# Swapping side chains on a minibinder for a mycobacterial protein

The target is a putative conserved transmembrane protein from Mycobacterium, or possibly one domain of it.

Target sequence: MLTGYTHWTTPDREFNRDSRTVVQVATGMAEAVASFSPTAPNASVDRAAAMMVPDRAQAFKEQYAKSSADLVQRKVTAQAATLSAGVEALGPADASVAVILRVTQNSPGQPPSQAAPAVRVTLTKRGNDWLVLDVTPINSR

Starting binder: SSKLSLEEAIEILKKYGIPEEFLEKLKEAAKDPEFKKKLIEFVEVLVESPGGPVYARMLYIIMIFGKAKGELKKLLEDLKEKSQAEKDEIESQ

A model of the two together, with the target as the first chain:
């Protein structure tokens, strides 16, 4: 055991802070990518891009923007809220978080659509910031 | 065998708001018969599911992260299974 080391950091304290941070970033990211408002079509994508590694954030915004005009034209609304989230893995510079969302999506002329999709958010630590690398679907119970 | 042609499946995804550039990626991947089958099965589940439009949008969001064809195949299967499970839960009420 490492009982003889100094006190300026503790593994439990850093782990607990990192666990809370990666869950907060992952749920924010999942909610942002799954949400949309036709009256503020950039709000969700800008929020999502702010949580991403900077070298990928601009490309993500440009690709998302290709769908925004169609979503506005179709008057799509989507509200996403986290039902549950859990850390699957947490290392010094990498993390994986599972997020289950509740998404309600509406468009004129369609009945309301509601689902509980599940995603894995993978994160990397750059400096003191936990940033999103990837979002992928998962099966959940 | 499936009830939808590839063309019908693509038109349904377009109706759900998937952008044309992403539809072209799906058509190119569907030159592989196994991918084509999984894509059609995914869309068949979506049209019968109350959450279908949500899962269609999830597909394109995840495609933005740049998925290889094998990853797209798994993505389609995972989204289909989740959508089917939710449909089955509703119908069991």
């Amino acid at each position: 055991m490492l009982t003889g080391y100094t006190h300026w950091t503790t593994p439990d304290r850093e782990f607990n802070r990192d666990s809370r941070t990666v869950v907060q970033v992952a749920t924010g990211m999942a909610e942002a990518v799954a949400s949309f408002s036709p009256t503020a079509p950039n709000a969700s994508v800008d929020r999502a891009a702010a949580m991403m590694v900077p070298d990928r954030a601009q490309a993500f915004k440009e690709q998302y923007a290709k769908s925004s005009a169609d979503l506005v034209q179709r008057k799509v609304t989507a509200q996403a809220a986290t039902l549950s989230a859990g850390v699957e893995a947490l290392g010094p510079a990498d993390a994986s978080v599972a997020v289950i969302l509740r998404v309600t999506q509406n468009s004129p002329g369609q009945p309301p659509s509601q689902a509980a999709p599940a995603v894995r958010v993978t994160l990397t630590k750059r400096g003191n910031d936990w940033l999103v690398l990837d979002v992928t679907p998962i099966n959940s119970r | 065998s499936s009830k939808l042609s590839l063309e019908e499946a693509i038109e349904i995804l377009k109706k759900y708001g998937i952008p044309e550039e992403f539809l072209e990626k799906l058509k190119e991947a569907a030159k592989d018969p196994e991918f084509k089958k999984k894509l059609i099965e995914f869309v068949e589940v979506l049209v019968e599911s109350p959450g279908g439009p949500v899962y269609a949008r999830m597909l394109y969001i995840i495609m933005i992260f740049g998925k290889a064809k094998g990853e797209l195949k798994k993505l389609l299967e995972d989204l289909k299974e989740k959508s089917q499970a939710e449909k089955d839960e509703i119908e069991s009420q």

All structures and binding effects here are predictions from computer-modelled interfaces, not measurements.

## Binder helices 4 and 5

Trial 1. In the starting baseline, binder Phe65 in helix 4 packs against target Met29, Met52, Phe60, Asp134 and Val135, and its backbone hydrogen-bonds to target Arg56. Is binding gained or reduced with proline in its place?

Prediction: Greatly reduced. Proline loses those partners and touches target Ala59 and Gln63 instead. It probably cannot fill this largely hydrophobic pocket, and may also distort the helix.

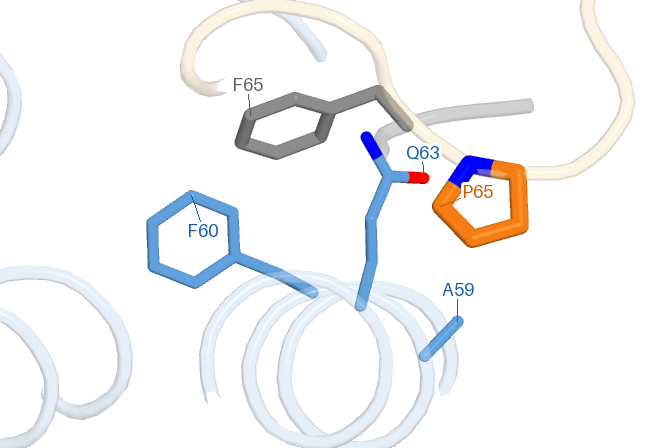
Proline in place of Phe65 near target Ala59, Phe60 and Gln63, with the old binder overlaid on the new pose (old side chain gray, new orange, target residues blue). Throughout, dashed lines are the polar contacts of just the one model drawn; the description keeps to bonds found in a majority of the models.

Trial 2. Binder Lys82, in helix 5, hydrogen-bonds to the backbone of target Ala116 and rests against target Ser140. How would you characterise the effect of glutamine in its place?

Prediction: Favourable; binding improves. Glutamine hydrogen-bonds to the backbones of target Ala118 and Ile138 and packs against Ala118. Its amide can both donate and accept hydrogen bonds, which likely suits exposed backbone. This design becomes the baseline.

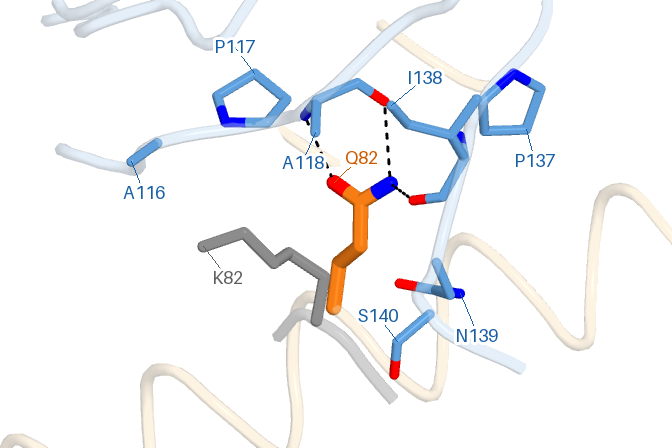
Glutamine in place of Lys82, with target Ala116, Ala118, Ile138 and Ser140.

Trial 3. Binder Tyr60, in helix 4, touches and hydrogen-bonds to target Ser67. What's the binding outcome of arginine in its place?

Prediction: A reduction. Arginine lies against target Ser67 and Leu71 without the hydrogen bond, and binder Phe65 loses touch with target Met29. A long, charged side chain may unsettle the neighbouring packing. The baseline keeps tyrosine.

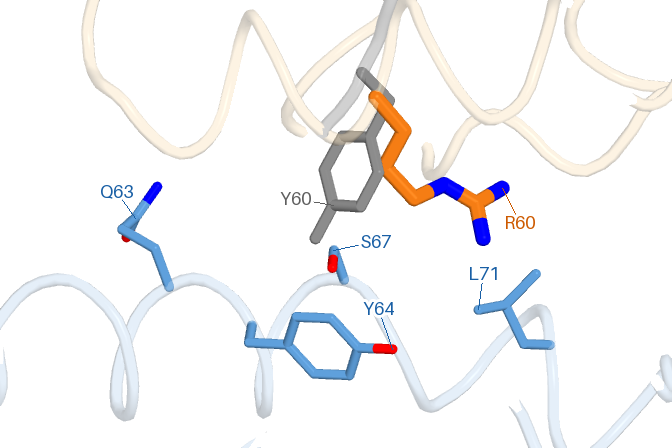
Arginine in place of Tyr60, with target Ser67 and Leu71.

Trial 4. Binder Phe65 still sits among target Met29, Met52, Phe60, Asp134 and Val135. Is binding gained or reduced with tryptophan in its place?

Prediction: Reduced. Tryptophan keeps most of these partners but trades target Phe60 for Arg56. The larger ring system probably cannot settle into the pocket in the same way, so phenylalanine stays.

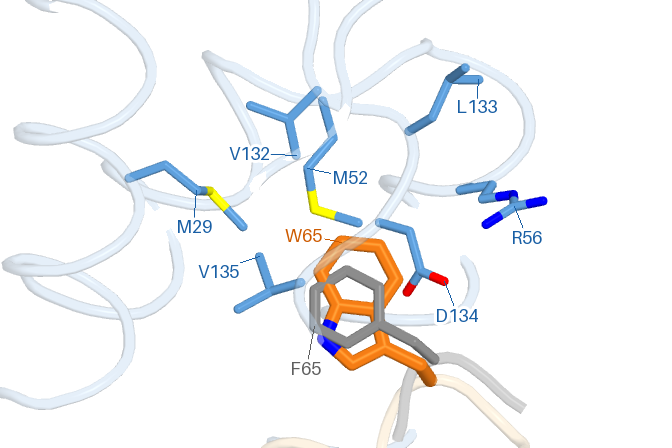
Tryptophan in place of Phe65, with target Met29, Met52, Arg56 and Val135.

## Target Arg74, Pro117 and the Asp134–Pro137 strand

Trial 5. Binder Lys15, in helix 1, only grazes target Arg74 in the baseline. How would you characterise the effect of glutamine in its place?

Prediction: Neutral; binding is essentially unaltered. The glutamine's backbone hydrogen-bonds to target Arg74, a contact that needs no particular side chain. Lysine stays.

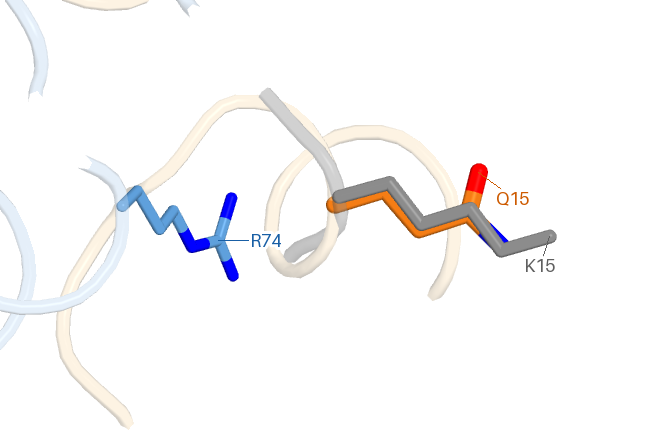
Glutamine in place of Lys15, with target Arg74.

Trial 6. Binder Met58, in helix 4, leans on target Pro117. What's the binding outcome of isoleucine in its place?

Prediction: No meaningful shift. Isoleucine leans on the same proline, suggesting that either hydrophobic side chain can cover its ring. The baseline keeps methionine.

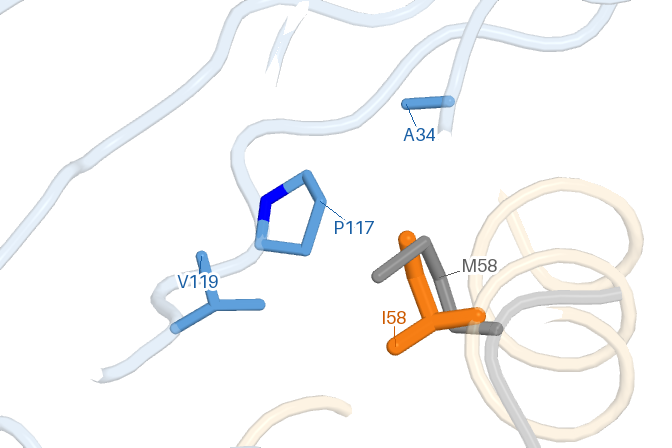
Isoleucine in place of Met58, with target Ala34, Pro117 and Val119.

Trial 7. Binder Leu75, in helix 5, packs against target Pro137. Is binding gained or reduced with valine in its place?

Prediction: Gained. Valine keeps that contact. Elsewhere, binder Pro19 now meets target Asp70 and Leu71, and the backbone of binder Glu20 hydrogen-bonds to Asp70, while some helix 4 contacts lapse. The smaller side chain may let the binder settle differently, though the local contacts don't explain the gain. Valine joins Gln82 in the baseline.

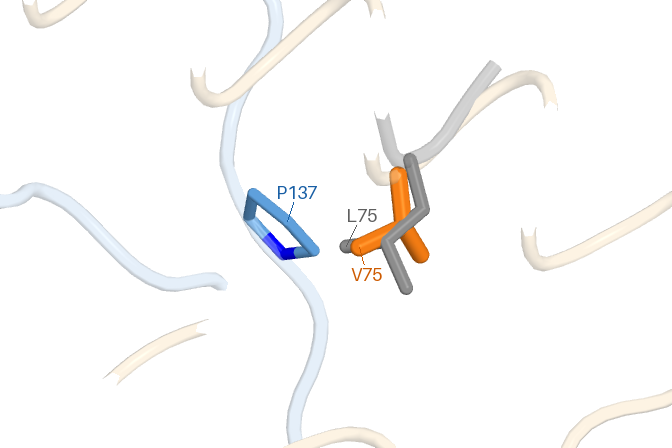
Valine in place of Leu75, with target Pro137.

Trial 8. Binder Tyr55, in helix 4, rests on target Ala115 and Pro117. How would you characterise the effect of phenylalanine in its place?

Prediction: Neutral; binding hardly changes. Phenylalanine covers the same residues, so the ring seems to do the work without the hydroxyl. Tyrosine stays.

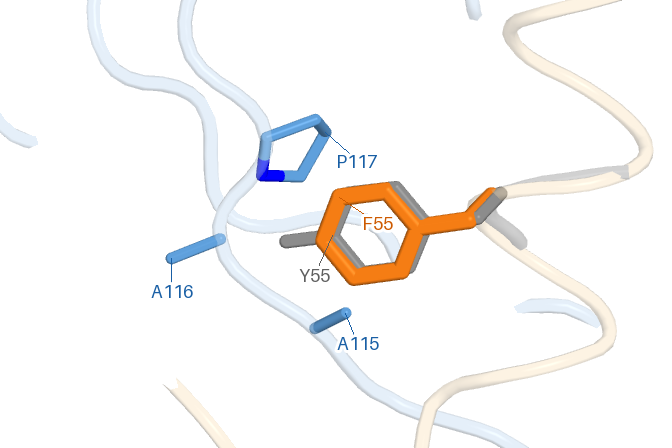
Phenylalanine in place of Tyr55, with target Ala115 and Pro117.

Trial 9. Binder Lys67, in the loop after helix 4, forms a salt bridge with target Asp134. What's the binding outcome of glutamine in its place?

Prediction: A reduction. Glutamine still hydrogen-bonds to the aspartate, but a neutral amide is likely a poorer partner for its negative charge. The baseline keeps lysine.

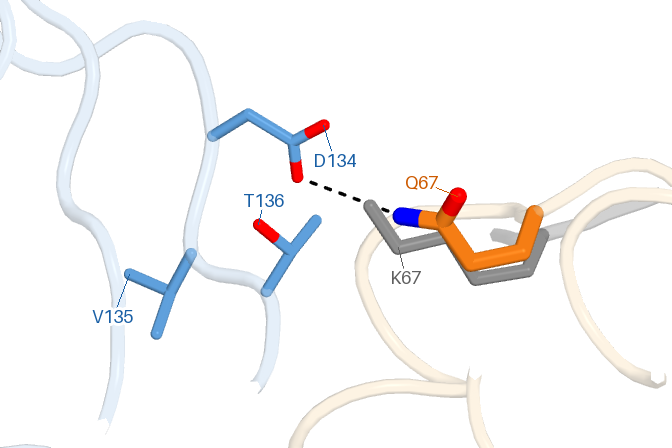
Glutamine in place of Lys67, with target Asp134, Val135 and Thr136.

Trial 10. Binder Leu79, in helix 5, lies against target Pro137. Is binding gained or reduced with tyrosine in its place?

Prediction: Reduced. Tyrosine also touches the proline, and helix 4 picks up hydrogen bonds to target Tyr64. However, binder Lys14 parts from target Arg74, and binder Pro19 from target Asp70 and Leu71. The bulkier ring may tilt the binder. Leucine stays.

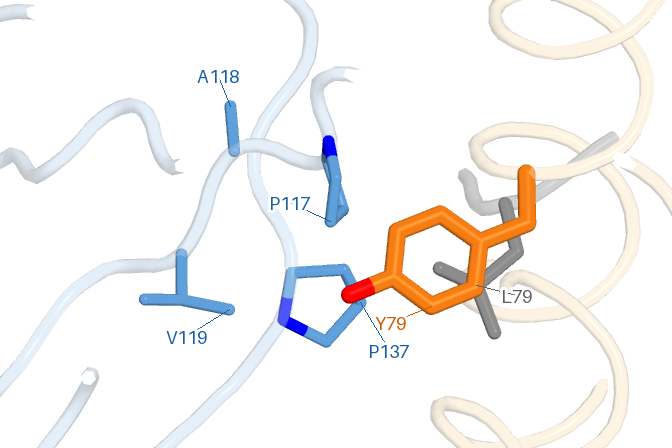
Tyrosine in place of Leu79, with target Pro117, Ala118 and Pro137.

## The target's Ser113–Ala116 stretch and Ser67

Trial 11. Binder Gly51, in the loop before helix 4, scarcely reaches target Ser113, Gln114 and Ala115. How would you characterise the effect of isoleucine in its place?

Prediction: Neutral; binding is about the same. Isoleucine packs against target Ala115, while contacts elsewhere come and go. There seems to be room for a side chain but little reward, and glycine stays.

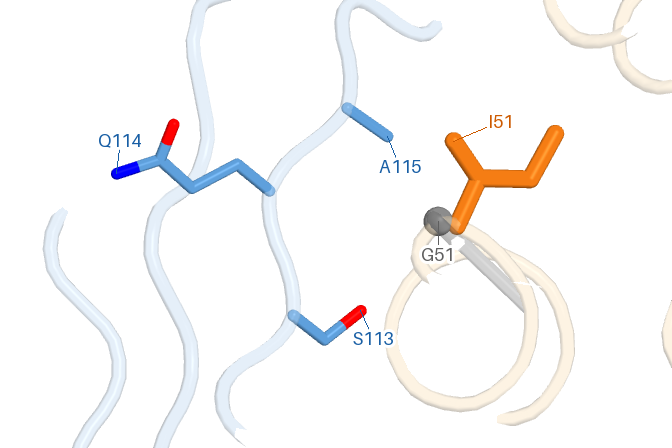
Isoleucine in place of Gly51, with target Ser113, Gln114 and Ala115.

Trial 12. Binder Phe22, in helix 2, touches target Ser67. What's the binding outcome of asparagine in its place?

Prediction: No meaningful shift. Asparagine barely reaches the serine, and binder Glu21 loses its salt bridge with target Lys66. These contacts may contribute little, or be offset by new ones from helix 4. The baseline keeps phenylalanine.

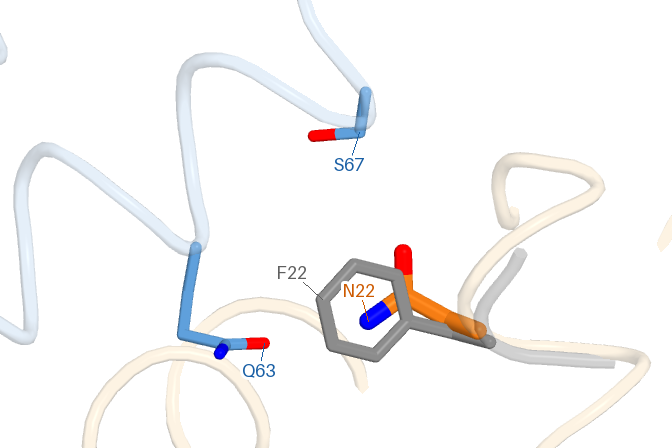
Asparagine in place of Phe22, with target Gln63 and Ser67.

Trial 13. Binder Val54, in helix 4, nestles against target Val103, Ser113, Gln114, Ala115 and Pro117. Is binding gained or reduced with methionine in its place?

Prediction: Reduced. Methionine reaches target Gln105 but leaves Ser113 and Gln114, and the backbone of binder Pro53 loses its hydrogen bond to Gln105. A compact, branched side chain probably fits this surface better than a long one. Valine stays.

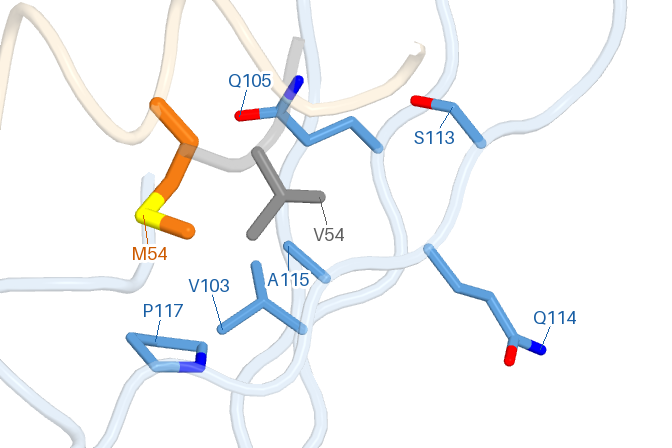
Methionine in place of Val54, with target Val103, Gln105, Ala115 and Pro117.

Trial 14. Binder Glu86, in helix 5, touches target Ala115 and hydrogen-bonds to the backbone of target Ala116. How would you characterise the effect of phenylalanine in its place?

Prediction: Neutral; binding is little altered. The ring spreads over target Gln114, Ala115 and Ala116, and this packing may compensate for the lost hydrogen bond. Glutamate stays.

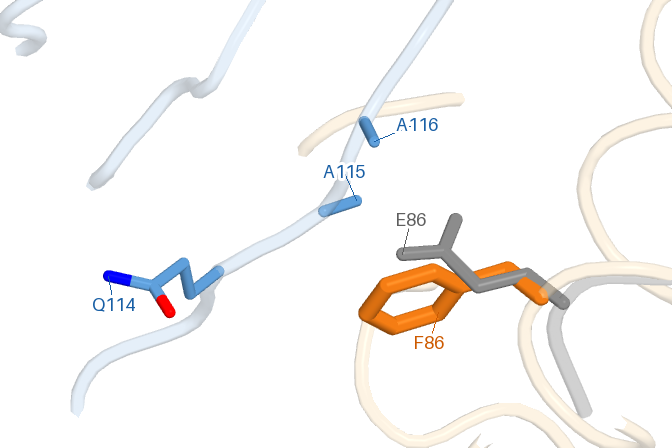
Phenylalanine in place of Glu86, with target Gln114, Ala115 and Ala116.

## The target's C-terminal loop, Met29 pocket and outer edges

Trial 15. Binder Gln82 packs against target Ala118 and hydrogen-bonds to the backbones of Ala118 and Ile138. What's the binding outcome of valine in its place?

Prediction: A reduction. Valine only touches target Asn139, and a new salt bridge from binder Glu89 to target Arg141 does not make up the loss. Lysine and valine both trail glutamine here, which suggests that the amide's backbone bonds matter. Glutamine stays.

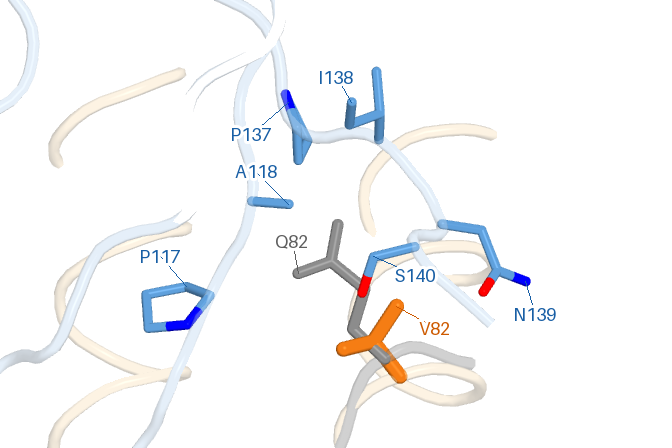
Valine in place of Gln82, with target Ala118, Ile138 and Asn139.

Trial 16. Binder Phe65 contacts target Met29, Met52, Phe60, Asp134 and Val135. Is binding gained or reduced with tyrosine in its place?

Prediction: Reduced. Tyrosine gains a hydrogen bond from its backbone to target Arg56 but loses Phe60 and Asp134. The hydroxyl probably shifts the ring in this snug, oily pocket. Like proline and tryptophan, it misses target Phe60. Phenylalanine stays.

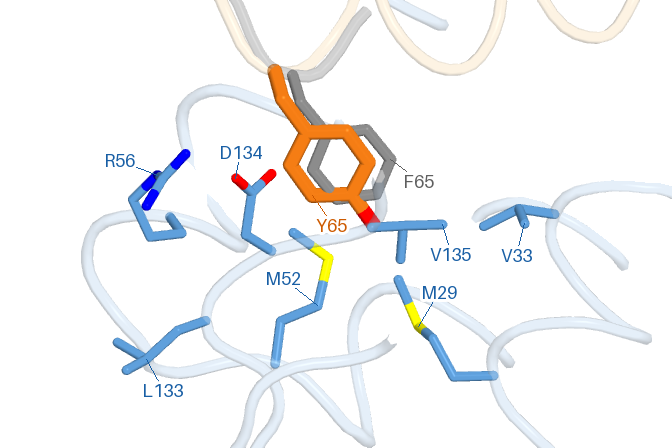
Tyrosine in place of Phe65, with target Met29, Met52, Arg56 and Val135.

Trial 17. In the current baseline, the backbone of binder Lys15 hydrogen-bonds to target Gln110. How would you characterise the effect of arginine in its place?

Prediction: Neutral; binding is practically unaltered. The backbone bond persists and, as with glutamine, the side chain seems to matter little. Lysine stays.

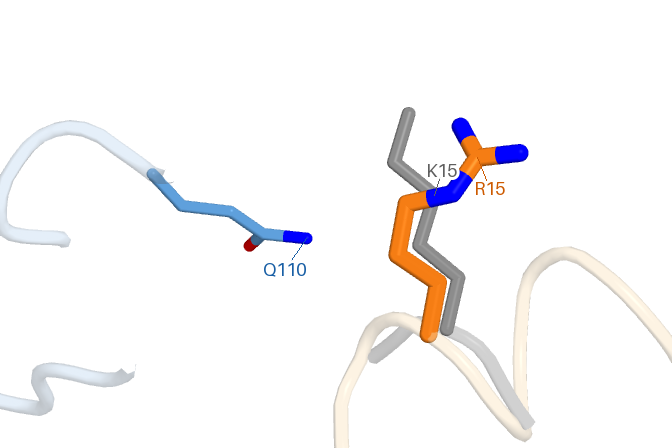
Arginine in place of Lys15, with target Gln110.

Trial 18. Binder Glu81, in helix 5, forms a salt bridge with target Arg141. What's the binding outcome of glutamine in its place?

Prediction: No meaningful shift. Glutamine merely brushes target Asn139 and Arg141. The lost salt bridge involves the very end of the target chain, where exposure and flexibility may make it worth little. Glutamate stays.

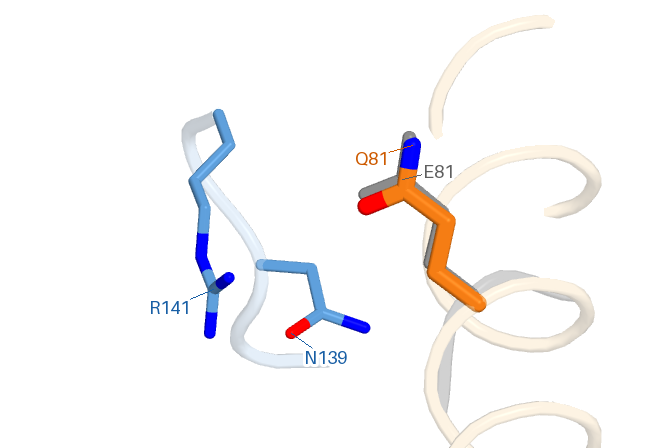
Glutamine in place of Glu81, with target Asn139 and Arg141.

Trial 19. Binder Tyr60 now packs against target Ser67 and Leu71 and hydrogen-bonds to Ser67. Is binding gained or reduced with serine in its place?

Prediction: Neither; it's about unchanged. Serine makes no lasting contact, while binder Arg57 gains contacts with target Ala34 and Gln105. Tyrosine's contacts appear dispensable, so arginine's earlier penalty probably came from its own charge or shape. Tyrosine stays.

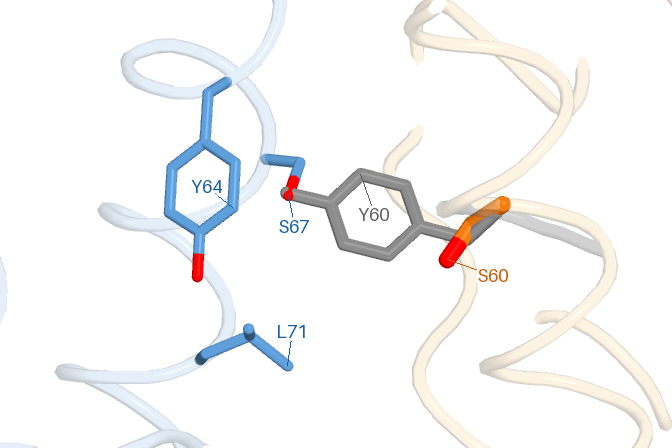
Serine in place of Tyr60, with target Tyr64, Ser67 and Leu71.

## The whole interface

The best design overall comes from trial 7, with glutamine in place of Lys82 and valine in place of Leu75. It is predicted to bind far better than the starting design, and its interface is modelled with confidence.

Final binder: SSKLSLEEAIEILKKYGIPEEFLEKLKEAAKDPEFKKKLIEFVEVLVESPGGPVYARMLYIIMIFGKAKGELKKVLEDLKEQSQAEKDEIESQ

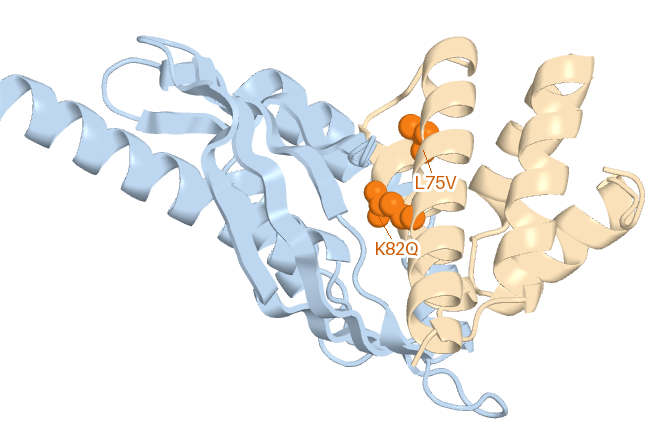
The final complex, with the target pale blue, the binder pale orange and the side chains that differ from the start as orange spheres.

The predictions favour an interface carried by binder helices 4 and 5. They prefer phenylalanine at binder position 65, among target Met29, Met52, Phe60 and Val135, and compact valine at 54, against target Val103 and Pro117. Beside target Pro137, they favour modest aliphatic side chains: valine at binder position 75 and leucine at 79. Among polar contacts, they favour the amide of binder Gln82 against the target backbone at Ala118 and Ile138, and the positive charge of binder Lys67 beside target Asp134.

Binder positions 55 and 58 accept similar hydrophobic side chains over target Pro117, and binder positions 15, 22, 51, 81 and 86 tolerate the swaps tried. The predictions advise against proline or larger rings at binder position 65, extra bulk at 54 or 79, arginine at 60, and giving up the charge at 67 or the amide at 82.